Scientist: The binder covers a patch of strands, loops and helices on a BTB domain-containing protein from Acanthomorphata. The target sequence is: MDMAHVASHGKLLLQRLHEQREMDFLCDITIMVRDVEFRAHRNILAAFSKYFSSQAEKGQEITTLDPEKVSRYALEKLLEFIYTGQMNLSRYVCEALMTVQTS

The starting antibody Fv is: VH: EVQLVQSGAEVKKPGSSVKVSCKASGGNFRLGSISWVRQAPGQGLEWMGVIFKIIKTTNYAQKFQGRVTITADESTSTAYMELSSLRSEDTAVYYCARRPPESSGYDSWGQGTLVTVSS VL: NFMLTQPHSVSESPGKTVTISCTRSSGSIGSTYVQWYQQRPGSAPTTVIYENDKRPSGVPDRFSGSIDSSSNSASLTISGLKTEDEADYYCQSLDDSTLDEVFGGGTKLTVL

Backbone model:
């Protein structure tokens, strides 16, 4: 019982944070890819990515990504992974992770 | 879902200005963008510009640069389009349309506002 | 900005299938997403396809969108035509360099 309860804690927290992102509750960064806006939490992104950690250290509240380096689809899948922990075996998810991690 | 209701029809003289309002209800007004699109009688759709409310940025079609101003008031959930130095060819139905976050398409259109410019 | 060229009009009988083309004059049609809007006479447009091939909730699955890179065009296909489909149809995409939104000239669909 205790082991099952502990294992579900992180999943519940992520589900709640994902809901907050969808509702724009406490979001403090806007990521732009072309004319498409993505709202998110800087501390969550920074915990996952050196790129966003660097942006957070600079106090950036708006970040424009180069679509040649990170496609809109790649960003959608990266945010889905960050906020849910679910990774699909799609090629796009693998490419997004490689792009963000090596940037 | 988000509903967009625009101000009523207007008759204007050449050289004057018009300010059309677009009030949103339902959903979160801050999220997404509001675009303005017009349609002259018997003609197609023509994009005028967009406002991204959270980042406080506008982008205007070159044809309207210097004559159009798009603004938003979060306290009233209302976007505005103001077109100055009106000419007879500005006679059109003016639409507002909303693009939600993480989408390239509009999910809501206003009913349109007829602006007639005549002497 | 590039141009999006649509046929001025198309017509077809109820129950049949129609395809409306949208050809981009310069640059690749696939560089940004294509939307399709339906406008019935006297009404505001409504979205029937967004992001090339996605349908908003409430749009029947007889509406479909596609991209053809070889002809540099997008297509709206309406199968099982109904008289209520009689409307003007506009394609739209983004100019990636200016971020301007570009509309096609529109196509009048007549259902006879």
């Amino acid at each position: 019982m205790d082991m099952a309860h502990v294992a579900s804690h992180g999943k519940l927290l992520l589900q709640r944070l994902h809901e907050q992102r969808e509702m724009d509750f406490l979001c403090d960064i806007t990521i732009m890819v072309r004319d498409v806006e993505f709202r998110a939490h800087r501390n969550i992104l920074a915990a996952f990515s050196k790129y966003f950690s660097s942006q957070a250290e600079k106090g950036q509240e708006i970040t424009t990504l180069d679509p040649e380096k990170v496609s809109r689809y790649a960003l959608e899948k990266l945010l889905e992974f960050i906020y849910t922990g679910q990774m699909n075996l799609s090629r796009y998810v693998c490419e997004a992770l490689m792009t963000v991690q090596t940037s | 879902e988000v509903q967009l209701v625009q101000s009523g029809a207007e008759v204007k003289k050449p050289g004057s200005s018009v300010k059309v309002s677009c009030k949103a209800s339902g959903g979160n007004f801050r999220l997404g963008s509001i675009s303005w699109v017009r349609q002259a009688p018997g003609q197609g759709l023509e994009w005028m510009g967009v406002i991204f409310k959270i980042i406080k940025t506008t982008n205007y079609a070159q044809k309207f640069q210097g004559r159009v101003t798009i603004t938003a008031d979060e306290s009233t959930s209302t976007a505005y389009m103001e077109l100055s130095s009106l000419r007879s060819e500005d006679t059109a139905v003016y639409y507002c349309a909303r693009r939600p976050p993480e989408s390239s398409g509009y999910d809501s259109w206003g009913q349109g506002t007829l602006v007639t410019v005549s002497s | 900005n590039f141009m999006l060229t649509q046929p001025h009009s198309v017509s077809e009988s109820p129950g049949k299938t129609v395809t409306i083309s949208c050809t981009r004059s310069s640059g690749s049609i696939g560089s940004t997403y294509v939307q399709w809007y339906q406008q019935r006479p006297g009404s505001a447009p409504t979205t029937v396809i967004y992001e090339n091939d996605k349908r908003p909730s409430g749009v029947p699955d007889r509406f479909s969108g596609s991209i053809d890179s070889s002809s540099n065009s997008a297509s709206l296909t309406i199968s099982g035509l109904k008289t209520e489909d009689e409307a003007d149809y506009y394609c739209q995409s983004l100019d990636d360099s200016t971020l301007d939104e570009v509309f096609g000239g529109g196509t009048k669909l007549t259902v006879l």

What is that surface like?

Colleague: It is rich in charged side chains. Numbering each chain sequentially, the target's strands carry Thr30, Met32, Glu37, Phe38, Arg39 and Ile62, its loops Asp24, Arg34 and Asp35, and its helices Arg21, Arg72 and Glu76. All structures and effects on binding here are computed from a model of the interface, not measured.

Scientist: What does light-chain Leu99→Ile do?

Colleague: This CDR-L3 leucine rests against target Arg34. The replacement is predicted to impair binding. No reliable structure emerges, but branching nearer the backbone may spoil the fit against the arginine.

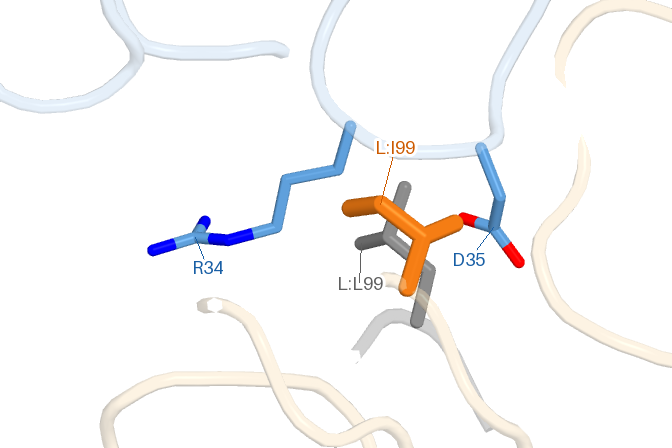
Light-chain Leu99→Ile by target Arg34 and Asp35, with the old side chain gray, the new orange and target residues blue. Dashes in these pictures mark polar contacts in a single prediction; the description keeps to bonds found in a majority of the models.

Scientist: And heavy-chain Glu102→Arg?

Colleague: This CDR-H3 glutamate forms a salt bridge with target Arg21 and touches Phe38, while its backbone hydrogen-bonds to target Arg72 and the Glu37 backbone. Predicted binding weakens. The new contacts are uncertain, though a positive charge would probably repel Arg21.

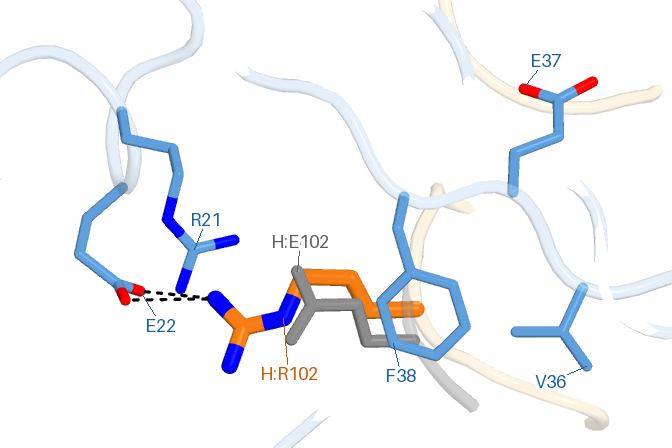
Heavy-chain Glu102→Arg with target Arg21, Glu37 and Phe38.

Scientist: What about light-chain Leu94→Tyr?

Colleague: Leu94, in CDR-L3, lies against target Arg34 and Asp35. Tyrosine is expected to impair binding. The model cannot place this design with confidence; the ring may be too bulky beside that target loop.

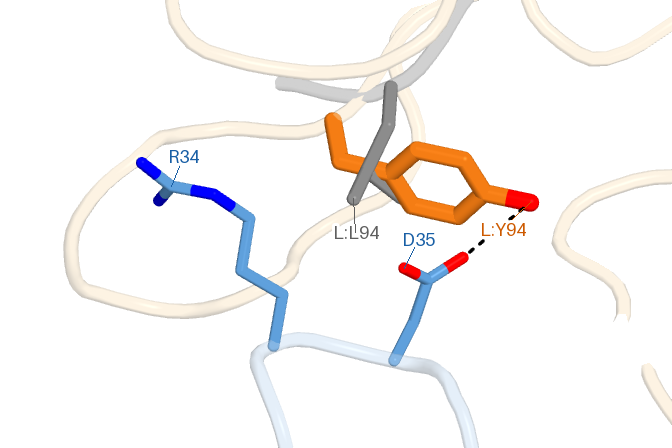
Light-chain Leu94→Tyr beside target Arg34 and Asp35.

Scientist: How does heavy-chain Phe52→Arg fare?

Colleague: The CDR-H2 phenylalanine covers target Met32, Asp35 and Glu37. Modelled binding is worse with arginine. There is no dependable geometry to inspect, but I suspect the nearby acids cannot compensate for losing a flat, nonpolar face against the methionine.

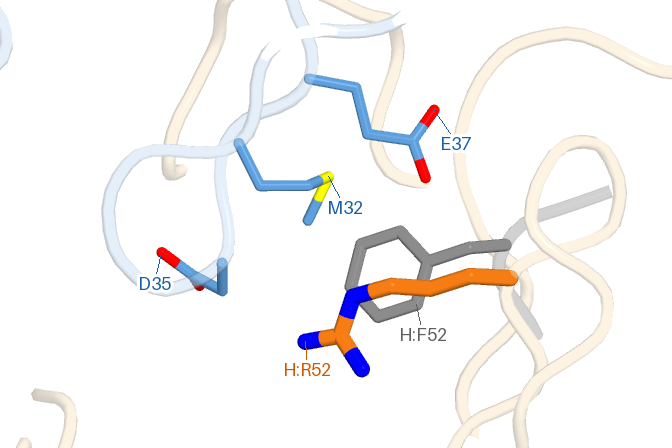
Heavy-chain Phe52→Arg with target Met32, Asp35 and Glu37.

Scientist: And light-chain Glu51→Trp?

Colleague: Glu51, in CDR-L2, makes a salt bridge with target Arg72. This design is predicted to bind less well than the start. Its arrangement is unresolved, but a large neutral ring cannot supply that charge pairing, which is a plausible cause.

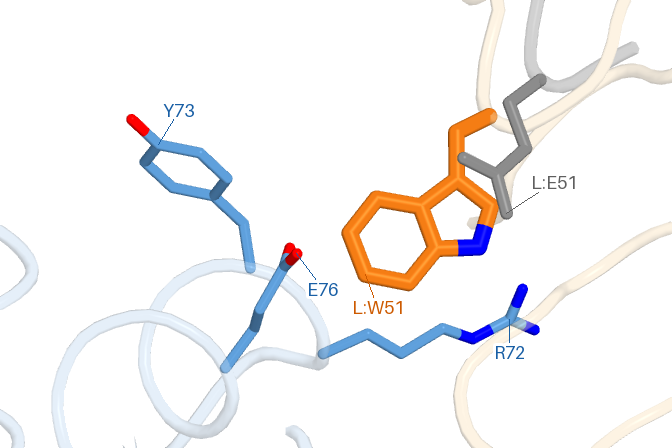
Light-chain Glu51→Trp near target Arg72, Tyr73 and Glu76.

Scientist: What happens with heavy-chain Arg30→Leu?

Colleague: This CDR-H1 arginine pairs with target Asp24 but also sits near the like charge of target Arg39. Leucine is predicted to impair binding. Without a trustworthy structure, I can only suggest that losing a long polar side chain costs more than easing the repulsion gains.

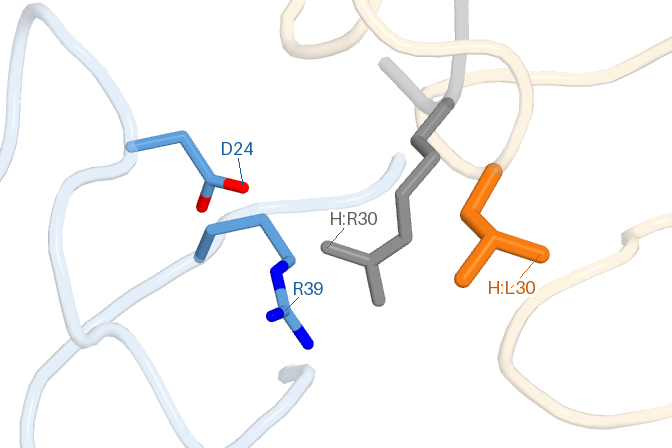
Heavy-chain Arg30→Leu with target Asp24 and Arg39.

Scientist: And heavy-chain Gly32→Tyr, in the same loop?

Colleague: The glycine only grazes target Glu37. Computed binding declines with tyrosine, and its position is unclear. Glycine fits tight spaces and allows unusual backbone angles, either of which might matter here.

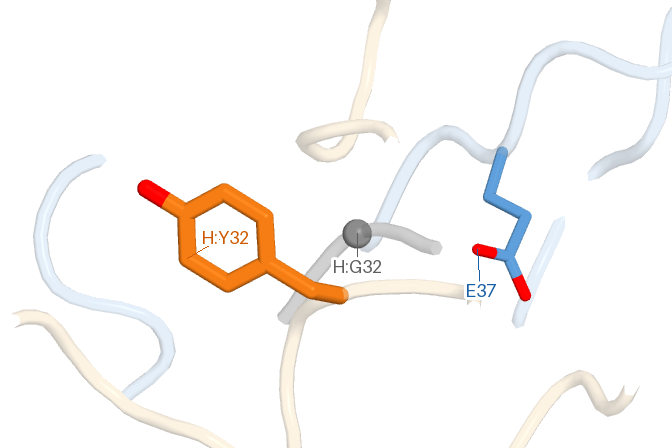
Heavy-chain Gly32→Tyr beside target Glu37.

Scientist: What does heavy-chain Glu102→Asp do?

Colleague: It shortens the acid that reaches target Arg21 and lies against Phe38. The prediction is impaired binding, with no settled structure. Since the charge is unchanged, reach probably matters: aspartate may be unable to meet Arg21 while keeping the backbone hydrogen bonds.

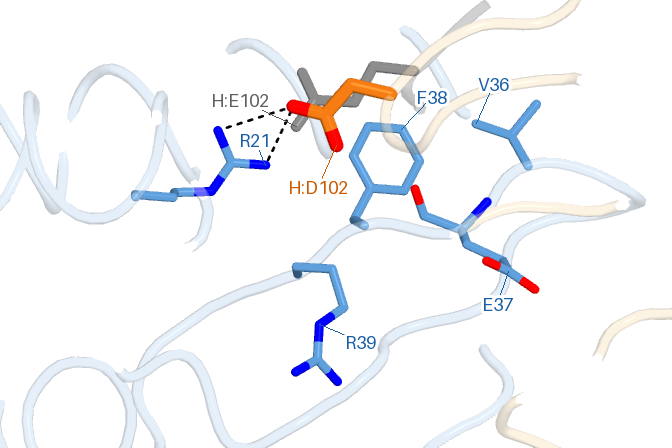
Heavy-chain Glu102→Asp with target Arg21, Glu37 and Phe38.

Scientist: How about light-chain Tyr33→Trp?

Colleague: This CDR-L1 tyrosine leans on target Arg72. Tryptophan is expected to weaken binding, so the starting design remains the reference, meaning the best so far. The new contacts cannot be read reliably; perhaps the larger ring fits poorly.

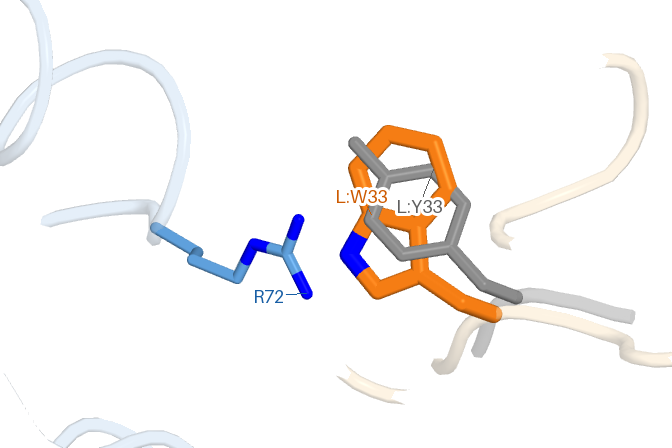
Light-chain Tyr33→Trp beside target Arg72.

Scientist: And light-chain Tyr33→Glu?

Colleague: Here the ring against target Arg72 gives way to an acid. That is predicted to improve binding, and this design becomes the reference. Glu33 still lies against Arg72 and adds a salt bridge, the likely source of the gain. Elsewhere, heavy-chain Ser104 loses its hydrogen bond to Arg72 and light-chain Lys54 brings a positive charge near it, costs that seem to be outweighed.

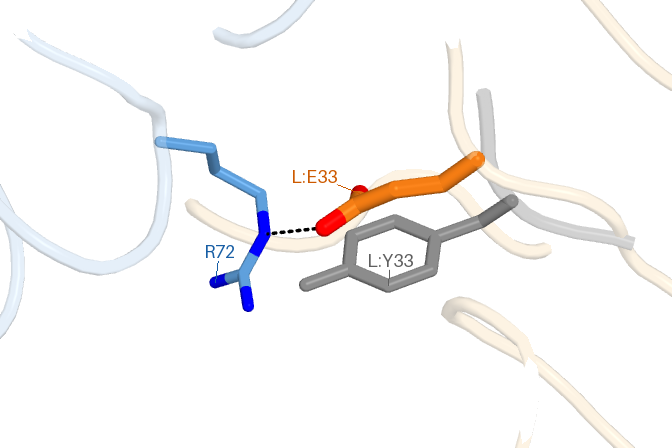
Light-chain Tyr33→Glu beside target Arg72.

Scientist: On that background, what does heavy-chain Pro101→Leu do?

Colleague: The CDR-H3 proline makes only glancing contact with target Glu37. Predicted binding improves, and the replacement is kept. Leucine settles against target Glu37 and Arg39. Long charged side chains have nonpolar stems, so better packing on them is a reasonable explanation, though freeing the backbone from proline could also contribute.

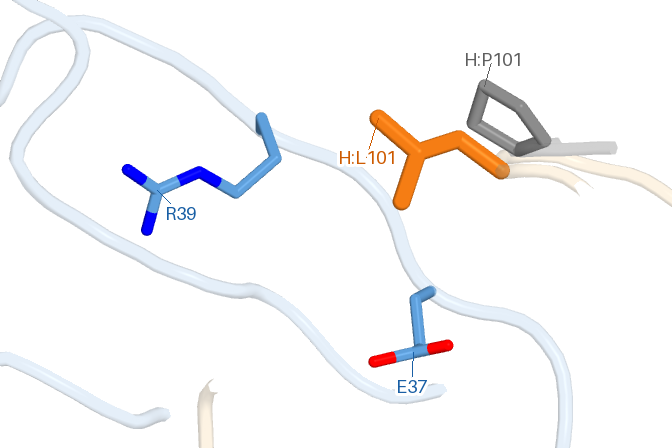
Heavy-chain Pro101→Leu with target Glu37 and Arg39.

Scientist: What about heavy-chain Glu102→Phe?

Colleague: In the reference, Glu102 keeps its contacts with target Arg21, Glu37, Phe38 and Arg72, and is also near the like charge of target Glu76. Phenylalanine is predicted to impair binding severely and is not kept. No credible structure results. Together with the arginine and aspartate designs, this suggests the position needs both glutamate's charge and its length.

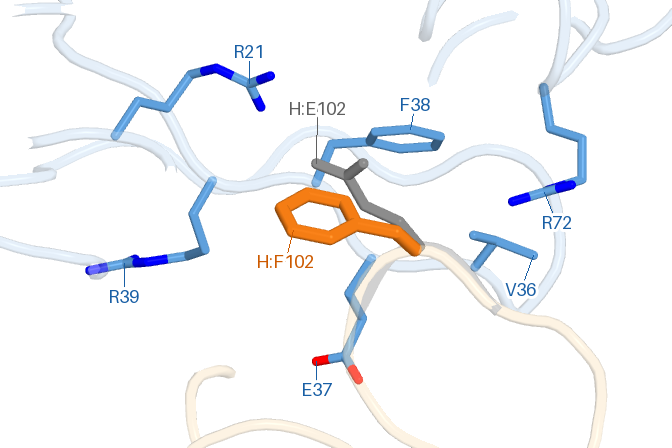
Heavy-chain Glu102→Phe with target Arg21, Glu37, Phe38 and Arg72.

Scientist: And heavy-chain Leu31→His?

Colleague: Leu31, in CDR-H1, touches target Asp24. Predicted binding is about the same, so the reference keeps leucine. Histidine preserves the contact and adds a hydrogen bond to Asp24, which may only repay the cost of taking polar groups out of water.

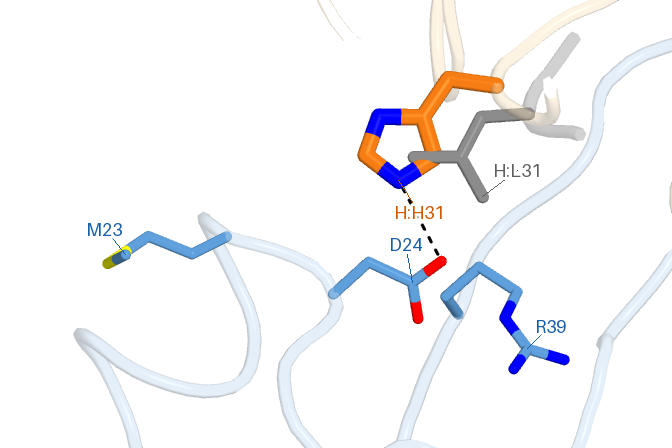
Heavy-chain Leu31→His near target Met23, Asp24 and Arg39.

Scientist: How does heavy-chain Leu31→Tyr compare?

Colleague: It replaces the same leucine against target Asp24. Modelled binding falls far below the reference, and leucine stays. The contacts are too uncertain to explain this, but as histidine is tolerated, tyrosine's greater size may be the trouble.

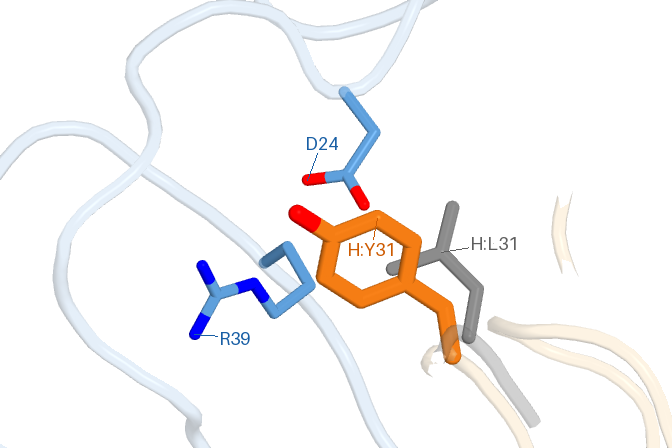
Heavy-chain Leu31→Tyr near target Asp24 and Arg39.

Scientist: What happens with light-chain Glu51→Asp?

Colleague: This shortens the CDR-L2 acid paired with target Arg72. It is predicted to improve binding and is carried forward. Aspartate keeps the salt bridge, while heavy-chain Ser104 regains its hydrogen bond to Arg72 and light-chain Lys54 no longer sits close to that arginine. Light-chain Glu33 also comes against target Tyr73. The shorter acid seems to let its neighbours arrange themselves better.

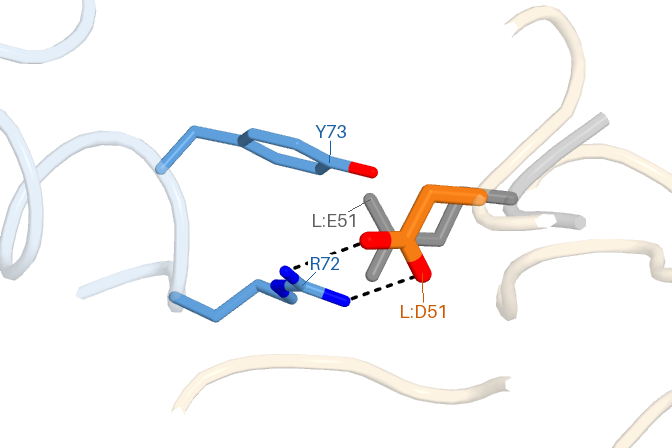
Light-chain Glu51→Asp with target Arg72 and Tyr73.

Scientist: And light-chain Glu101→Arg?

Colleague: This CDR-L3 glutamate sits close to another acid, target Asp35. Reversing its charge improves predicted binding, giving a new reference. Arg101 forms a salt bridge with Asp35, and heavy-chain Arg99, already paired with that aspartate, gains a hydrogen bond to its backbone. Light-chain Glu33 loses a hydrogen bond to target Tyr73, but turning repulsion into attraction probably counts for more.

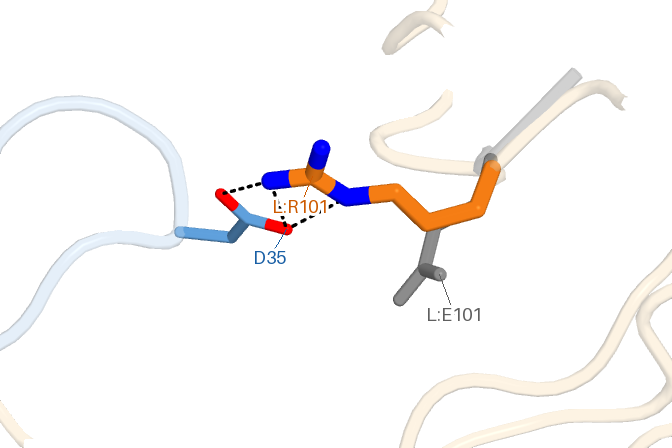
Light-chain Glu101→Arg beside target Asp35.

Scientist: Which design is best overall?

Colleague: The one combining heavy-chain Pro101→Leu with light-chain Tyr33→Glu, Glu51→Asp and Glu101→Arg. It is predicted to bind far better than the start, and its interface is modelled with confidence. Its sequence is: VH: EVQLVQSGAEVKKPGSSVKVSCKASGGNFRLGSISWVRQAPGQGLEWMGVIFKIIKTTNYAQKFQGRVTITADESTSTAYMELSSLRSEDTAVYYCARRPLESSGYDSWGQGTLVTVSS VL: NFMLTQPHSVSESPGKTVTISCTRSSGSIGSTEVQWYQQRPGSAPTTVIYDNDKRPSGVPDRFSGSIDSSSNSASLTISGLKTEDEADYYCQSLDDSTLDRVFGGGTKLTVL

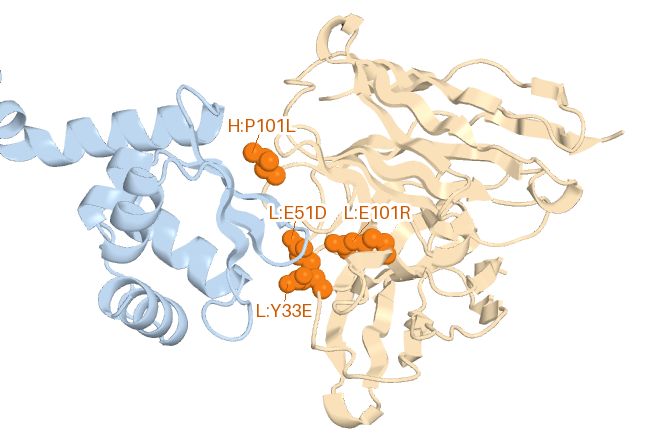
The whole final complex, with the target pale blue, the binder pale orange and side chains that differ from the start as orange spheres.

Scientist: So what does this target want from a binder?

Colleague: The predictions favor complementary charges at a suitable reach. Target Arg21 takes glutamate at heavy-chain 102, whose backbone also bonds to the target strand. Target Arg72 takes glutamate at light-chain 33 and aspartate at light-chain 51, supported by heavy-chain Ser104. Target Asp35 takes arginines at heavy-chain 99 and light-chain 101, and target Arg34 pairs with light-chain Asp96.

They also favor close nonpolar packing: heavy-chain Phe52 over target Met32, heavy-chain Leu101 along target Glu37 and Arg39, and light-chain Leu94 and Leu99 against target Arg34. Heavy-chain Ile54 and Ile55 cover the strands too, although no design tests them. Arginine is preferred to leucine at heavy-chain 30, but its salt bridge is absent from the final model, so the reason remains open.

The predictions argue against an acid facing target Asp35, tyrosine at heavy-chain 31 or 32 or light-chain 94, and tryptophan at light-chain 33 or 51. Even conservative replacements need judging by site: shortening glutamate to aspartate is predicted to improve binding at light-chain 51 and to impair it at heavy-chain 102.